The target is a DUF982 domain-containing protein from Rhizobium, or possibly one domain of it: MAHQPWNETITIESRQIGTYVTIDSTERAAHYMLQDWPGEESGETIETAKRVVLDAYKGNASIQSARSAFIAAAQEAGILFFETS

The starting binder is a nanobody of 124 residues: DVQLVESGGGLVHPGGSLRLSCAASGRTSSIKPMGWFRQAPGKDREFVAAIKWSDGLLYYADSVQGRFTISRDNDKNSVYLQMNSLKPEDTAVYYCAAILRIRGGGKGVFKTYWGRGTQVTVSS

Predicted complex (target, then binder):
Amino acid sequence: MAHQPWNETITIESRQIGTYVTIDSTERAAHYMLQDWPGEESGETIETAKRVVLDAYKGNASIQSARSAFIAAAQEAGILFFETS
Amino acid sequence: DVQLVESGGGLVHPGGSLRLSCAASGRTSSIKPMGWFRQAPGKDREFVAAIKWSDGLLYYADSVQGRFTISRDNDKNSVYLQMNSLKPEDTAVYYCAAILRIRGGGKGVFKTYWGRGTQVTVSS
């Protein structure tokens, strides 16, 4: 399947290397949530975002819904991010 | 709202140095981090460096680690980017960025603000 690019990208804190990483696609968002999430991994908002991002990757939700859910989770966790475009 | 004004860009030879400044004005009490991004022609805007207001933690892109240093003026809402050992691939427009938000999960209060950019050109 082709990547699901995001026209409006997010540059967000990274846990492991003391830098920010750019989330420019649904698959990058999923990878970040599973591998690089610097906050608590429990809670309804993070679990909801994981489901919506997975649903979007499968074509069962919109890219905009995935991005919005990702942002909501980051905000709830207090993770700093820039909206880069 | 906040306004960001960059300065310090210019033309420099490879191996040279430049110091960028960004002054913030307006509603500066709500700033959470400030930092620098850059955009070369035909490329996406990429992260360079940031400093977190609450604890002073510093963040750098791998490509600039060890060469660039971000710092903050405690009495002013300004950040600086000291760029050493400059390379042609550092050529870009450098943008200052700031995030203002209300903590606690409140909706619609998180915003990113951008300066207009300052050109850095590294060429022989």
């Amino acid at each position: 399947m082709a990547h699901q690019p995001w026209n409006e990208t997010i540059t967000i804190e990274s846990r492991q290397i003391g830098t920010y990483v750019t989330i420019d696609s649904t698959e990058r968002a999923a990878h970040y949530m599973l591998q690089d999430w610097p906050g608590e991994e429990s809670g309804e908002t993070i679990e909801t975002a994981k489901r919506v991002v997975l649903d979007a990757y499968k074509g069962n939700a919109s890219i905009q819904s995935a991005r919005s859910a990702f942002i909501a989770a980051a905000q709830e966790a207090g993770i700093l991010f820039f909206e880069t475009s | 709202d906040v306004q960001l004004v960059e300065s310090g860009g210019g033309l420099v030879h490879p191996g040279g140095s430049l110091r960028l400044s960004c002054a913030a004005s307006g509603r500066t009490s709500s700033i959470k981090p400030m930092g620098w991004f850059r955009q070369a022609p035909g490329k996406d805007r990429e992260f360079v460096a940031a400093i977190k207001w609450s604890d002073g933690l510093l963040y750098y892109a791998d490509s600039v680690q060890g060469r660039f240093t971000i710092s903050r003026d405690n009495d002013k809402n300004s950040v600086y980017l000291q760029m050493n050992s400059l390379k042609p691939e550092d050529t870009a427009v450098y943008y200052c960025a700031a995030i203002l938000r209300i903590r606690g999960g409140g909706k619609g209060v998180f915003k990113t603000y951008w300066g207009r950019g300052t050109q850095v050109t590294v060429s022989s």

The site lies mostly on the target's strands. One part includes Thr11, Glu13 and the stretch from Gly18 to Tyr20. The other is a hydrophobic run of Leu80, Phe81 and Phe82, followed by Glu83 and Thr84, with Gln75 on a nearby helix. The nanobody meets the first part mainly with CDR2 and adjacent framework residues, and the second largely with CDR3. Numbering runs sequentially along each chain and follows no antibody scheme. All structures here are computed, so read every effect on binding as a prediction, with no measurement behind it.

The first step changes the binder's alanine 98 to tryptophan, and the variant is predicted to be far less able to bind. Ala98, in CDR3, only grazes the target's Phe82, and with tryptophan there is no reliable model of the complex. A light contact need not mean spare room: the large indole ring probably cannot fit without disturbing its neighbours.

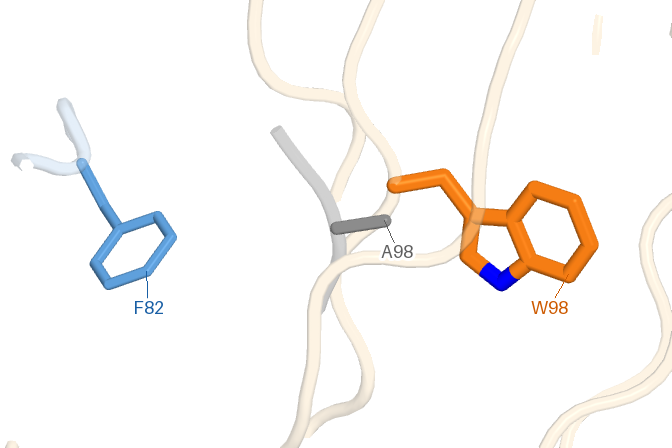
Alanine 98 to tryptophan near the target's Phe82, with the old side chain in gray, the new one in orange and target residues in blue. These views use one predicted model apiece and draw its polar contacts as dashes; the description keeps to bonds found in a majority of the models.

Next comes proline 33 to tyrosine, in CDR1. Its expected effect on binding is a steep reduction. The compact proline rests against the target's Leu80, while the tyrosine variant finds no convincing way to dock. This space seems too tight for an aromatic ring, and the binder stays as it began.

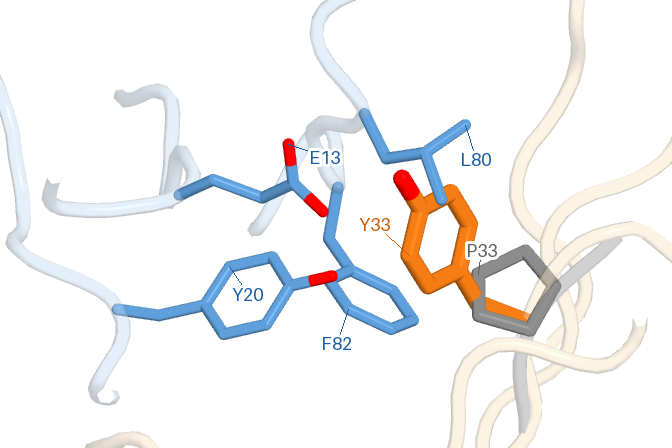
Proline 33 to tyrosine, laid onto the earlier pose, with the target's Glu13, Tyr20, Leu80 and Phe82.

Lysine 52 to arginine, in CDR2, is a keeper, predicted to bind better. The lysine forms a salt bridge with the target's Glu13 and leans on Leu80. Arginine keeps the bridge, though the Leu80 contact drops out of this model. Elsewhere, the binder's Leu57 now reaches the target's Ile17, and its Phe110 reaches Gly78. Arginine's broad guanidinium group may pair with the glutamate in a way that seats the loops better. This variant becomes the running best.

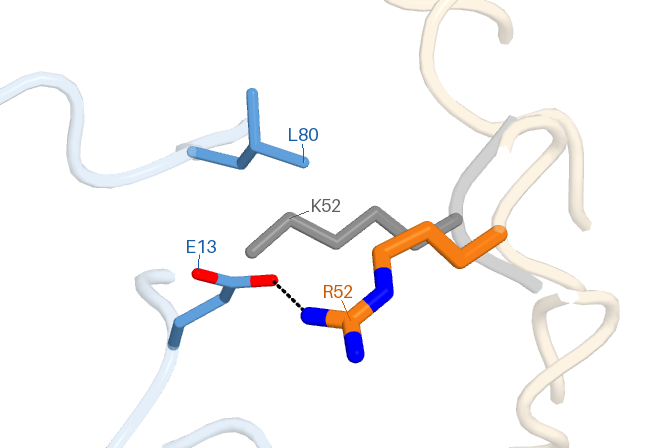
Lysine 52 to arginine, with the target's Glu13 and Leu80.

When leucine 57 to methionine and phenylalanine 110 to tyrosine are applied together, binding should strengthen, and both are carried forward. In CDR2, Met57 gives up the leucine's contact with the target's Ile17. In CDR3, Tyr110 stays against the target's Leu80 and Phe81 and packs on Gln75, where phenylalanine had a backbone hydrogen bond, while the Gly78 contact goes. The binder's Phe47 shifts from the target's Thr11 to Thr19, its Tyr60 regains a backbone hydrogen bond with Gly18, and its Arg52 comes near the like charge of Arg15. With so much shifting, neither replacement can claim the gain alone.

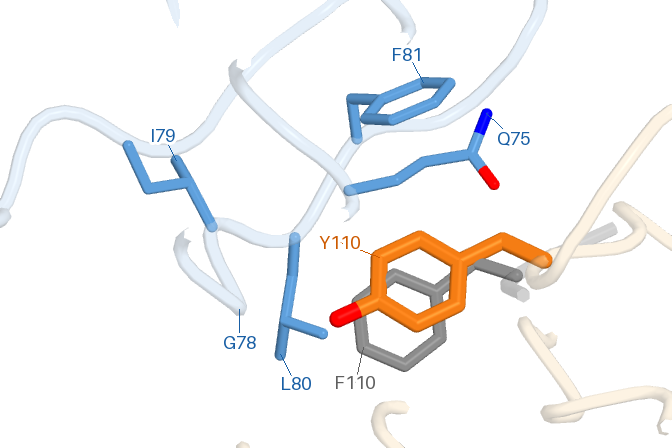
Phenylalanine 110 to tyrosine, with the target's Gln75, Gly78, Leu80 and Phe81.

Proline 33 to threonine is predicted to leave the binder better able to hold the target, and it joins the running best. In the current design, proline packs on the target's Leu80 and Phe82, and threonine does the same, so the contacts do not explain the gain. One possibility is that threonine stays small enough to fit while freeing the backbone from proline's ring.

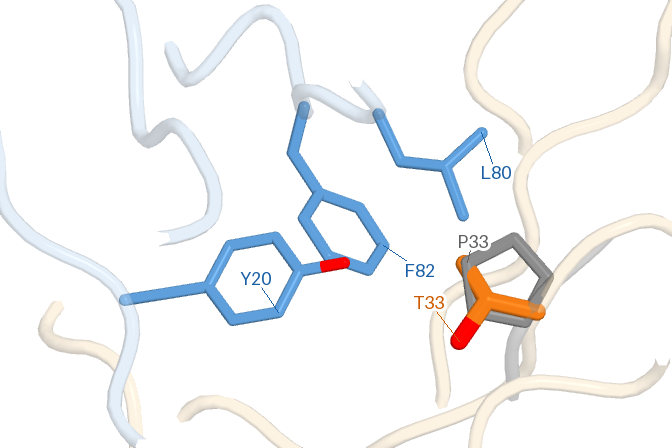
Proline 33 to threonine, with the target's Tyr20, Leu80 and Phe82.

What lysine 111 to tyrosine does to predicted binding is essentially nothing. Neither side chain at this CDR3 position stays in touch with the target, which may be why trading a charge for a ring matters so little. The running best keeps its lysine.

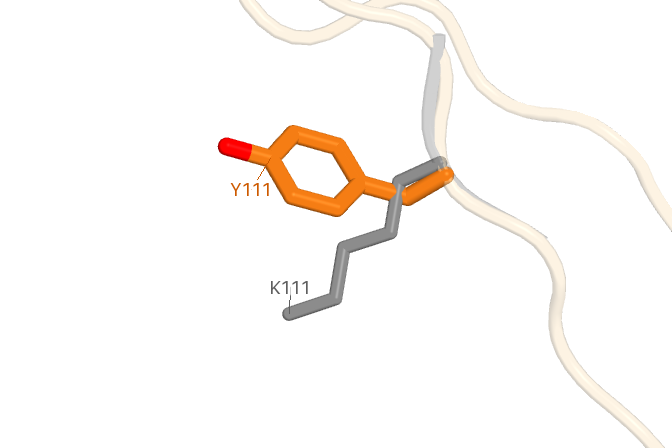
Lysine 111 to tyrosine, with no target residue close enough to be drawn.

Isoleucine 99 to tyrosine is one to drop, with far weaker binding expected. Ile99, in CDR3, sits against the target's Leu80, Phe81 and Phe82, and tyrosine touches the same residues. The losses fall on its neighbours: the binder's Lys32 leaves Leu80, and Tyr110 leaves both Leu80 and Phe81. The longer ring appears to keep its own contacts by pushing other side chains off the patch.

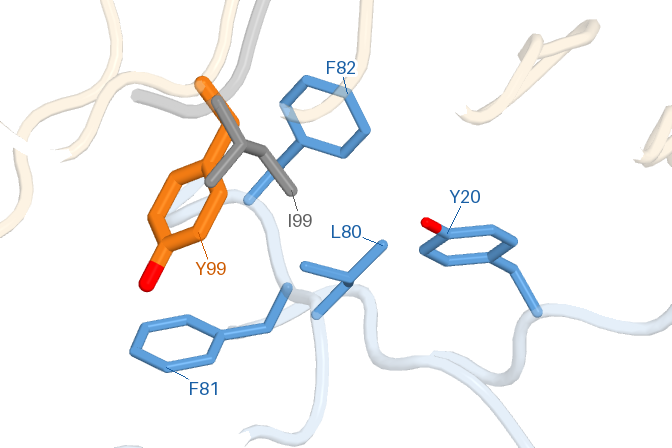
Isoleucine 99 to tyrosine, with the target's Tyr20, Leu80, Phe81 and Phe82.

With tyrosine 110 to glutamate, the hold on the target should weaken sharply. Tyr110 covers the target's Leu80 and Phe81 and, in the running best, makes a backbone hydrogen bond to Gln75. The glutamate variant has no dependable bound structure. A carboxylate is costly to pull out of water and is likely a poor substitute for a ring on this oily surface.

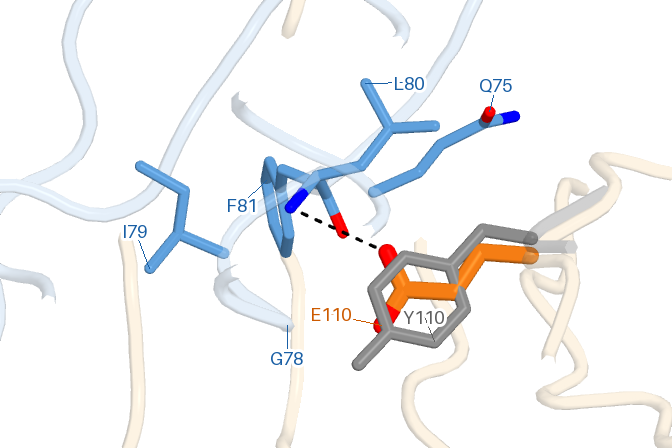
Tyrosine 110 to glutamate, with the target's Gln75, Leu80 and Phe81.

The next step pairs serine 29 to isoleucine with glycine 108 to aspartate, and is predicted to leave the binder less able to bind. Position 29, in CDR1, has no lasting target contact either way, and position 108, in CDR3, only brushes the target's Gln75 before and after. The binder's Tyr110, however, loses its contact with Phe81. Removing a flexible glycine might reshape CDR3, but the two replacements cannot be separated, and neither is kept.

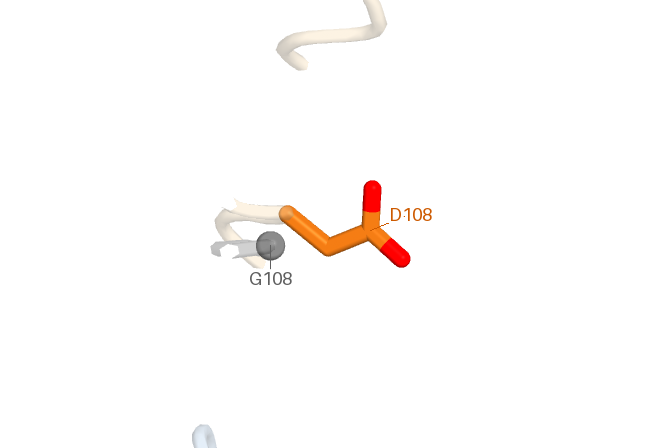
Glycine 108 to aspartate, with no target residue close enough to be drawn.

Arginine 52 to tyrosine, together with tyrosine 59 to threonine, cuts predicted binding heavily. Both CDR2 residues engage the target's Glu13, Arg52 through its salt bridge and Tyr59 through a hydrogen bond. Arg52 also rests on Leu80 in the running best, and Tyr59 lies along Gly18, Thr19 and Tyr20. The variant cannot be placed on the target with confidence. It removes the positive charge and the long ring at once, and either loss could be responsible.

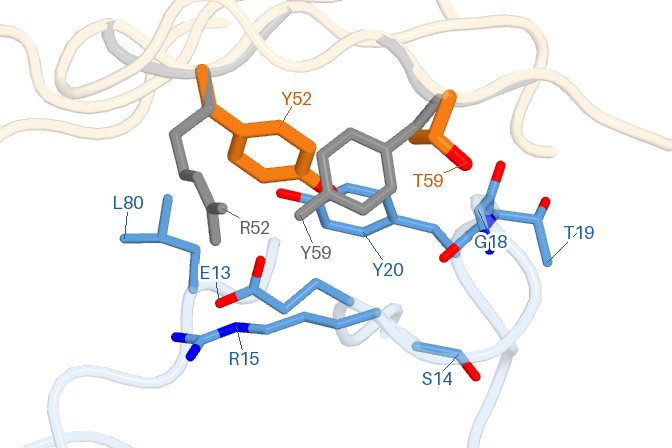
Arginine 52 to tyrosine and tyrosine 59 to threonine, laid onto the earlier pose, with the target's Glu13, Arg15, Gly18, Thr19, Tyr20 and Leu80.

Isoleucine 99 to tyrosine combined with glycine 108 to tyrosine is set aside, as it is expected to bind far worse. Tyr99 again keeps the isoleucine's contacts, while the binder's Lys32, Thr33 and Tyr110 all come away from the target's Leu80. Tyr108 loses even the glycine's faint touch on Gln75. Tyr99 alone does similar damage, so it is probably enough to explain this result.

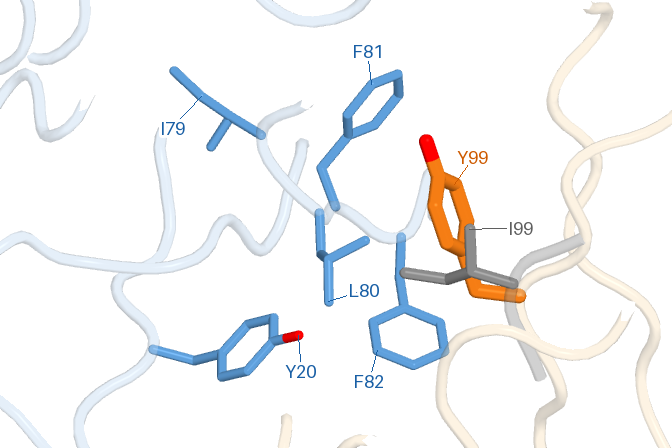
Isoleucine 99 to tyrosine, with the target's Tyr20, Ile79, Leu80, Phe81 and Phe82.

When tyrosine 110 to arginine and threonine 112 to aspartate go in together, binding should fall a long way. The ring over the target's Leu80 and Phe81 is gone, as is the threonine that packs on Phe82 and hydrogen bonds to the backbone of Glu83. No trustworthy complex emerges. Charges probably suit this hydrophobic stretch badly, and aspartate may also be repelled by Glu83, though the share of each replacement is unknown.

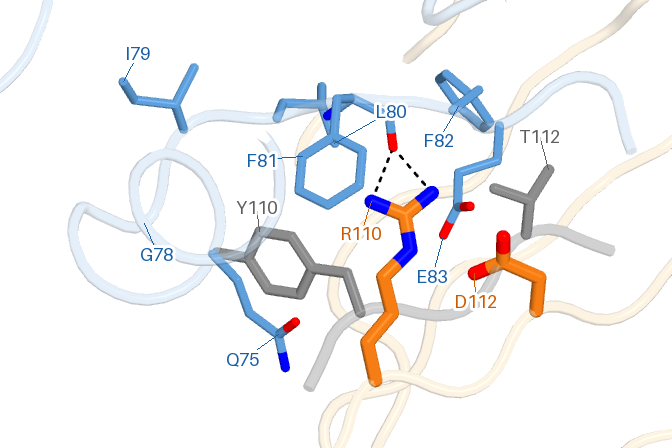
Tyrosine 110 to arginine and threonine 112 to aspartate, with the target's Gln75, Leu80, Phe81, Phe82 and Glu83.

Alanine 98 to isoleucine with glycine 108 to histidine is predicted to make a much poorer binder. The original residues only skim the target, at Phe82 and Gln75 respectively, yet the variant has no settled binding position. That fits the idea, raised by tryptophan, that position 98 has little room, although the histidine may contribute too.

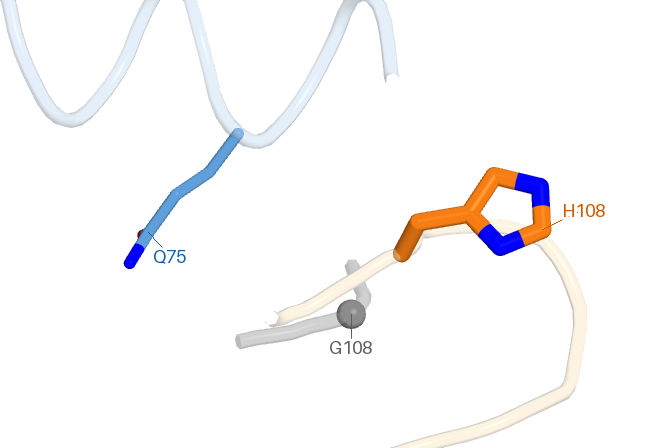
Glycine 108 to histidine, with the target's Gln75.

Threonine 33 to glycine, along with lysine 111 to tyrosine, improves predicted binding, and both enter the running best. Where threonine packs on the target's Leu80 and Phe82, glycine only grazes Leu80. Tyr111 makes a faint contact with Glu83, and the binder's Ala50 now packs on Tyr20 and Phe82. Since Tyr111 alone makes no real difference, the glycine is the likelier cause. Removing the side chain may let the target settle closer against Ala50.

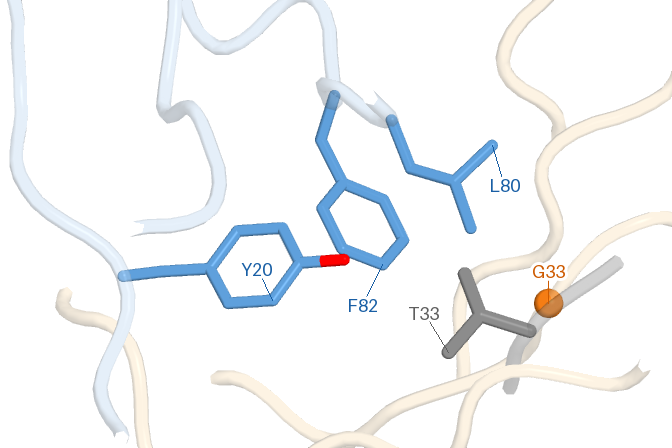
Threonine 33 to glycine, with the target's Tyr20, Leu80 and Phe82.

Alanine 50 to phenylalanine, in CDR2, is rejected, with a large predicted loss of binding. The ring keeps alanine's contacts with the target's Tyr20 and Phe82 and adds Leu80. But the binder's Phe47 and Tyr60 lose their packing and backbone hydrogen bond, respectively, with Thr19, and Arg52 moves away from Arg15. The ring seems to act as a wedge, lifting this side of the binder off the target's strand.

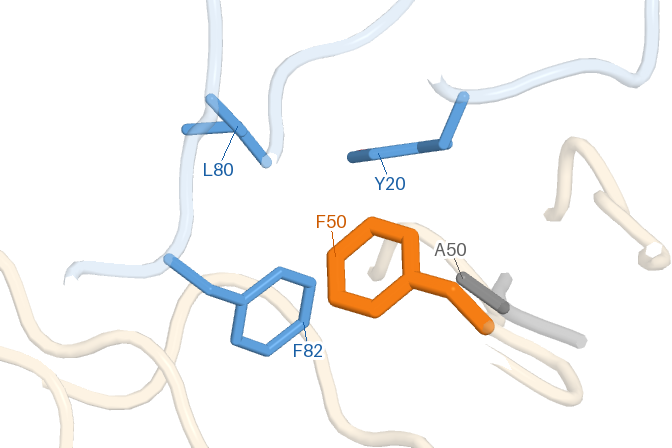
Alanine 50 to phenylalanine, with the target's Tyr20, Leu80 and Phe82.

With glycine 35 to serine and tyrosine 59 to lysine, binding is expected to weaken greatly. Gly35, in CDR1, just touches the target's Phe82, while Tyr59 bonds to Glu13 and lies along Gly18 to Tyr20. The variant yields no credible docked model. Lysine could in principle pair with Glu13, but it lacks tyrosine's flat packing surface, and serine may crowd Phe82. Either could account for the result, and neither is kept.

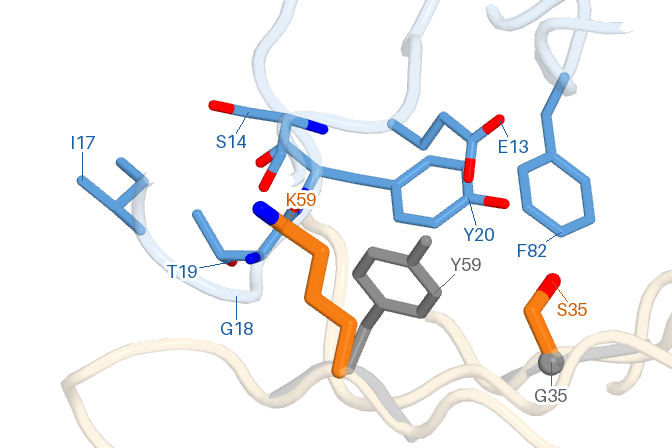
Glycine 35 to serine and tyrosine 59 to lysine, laid onto the earlier pose, with the target's Glu13, Gly18, Thr19, Tyr20 and Phe82.

The best design overall carries Gly33, Arg52, Met57, Tyr110 and Tyr111. It has a confidently modelled interface and is predicted to bind far better than the starting nanobody: DVQLVESGGGLVHPGGSLRLSCAASGRTSSIKGMGWFRQAPGKDREFVAAIRWSDGMLYYADSVQGRFTISRDNDKNSVYLQMNSLKPEDTAVYYCAAILRIRGGGKGVYYTYWGRGTQVTVSS

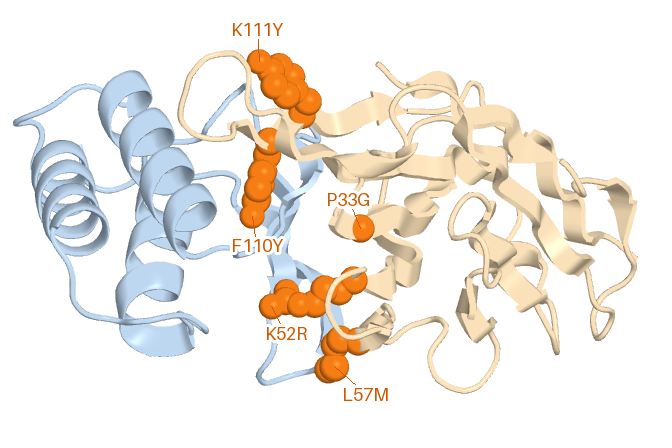
The final complex, with the target in pale blue, the binder in pale orange and the side chains that differ from the start as orange spheres.

For this target, the predictions favor close-fitting, uncharged cover over Leu80, Phe81 and Phe82. The binder supplies it with isoleucine at 99 and an aromatic ring at 110, supported by Phe37, Ala97 and Thr112, with Trp114 resting on the target's Thr84. On the other side, they favor arginine at 52 to pair with the target's Glu13 and keeping tyrosine at 59, while Phe47 and the backbone bonding of Tyr60 hold the stretch from Gly18 to Tyr20.

Between these areas, the models prefer small residues: glycine at binder position 33 and alanine at 50 and 98. Avoid aromatic rings at those positions, tyrosine at 99 and a charge at 110. The glycines at 35 and 108 are safest left alone, though they are only tested alongside other replacements. Here, a bigger side chain that gains a contact for itself can cost its neighbours much more.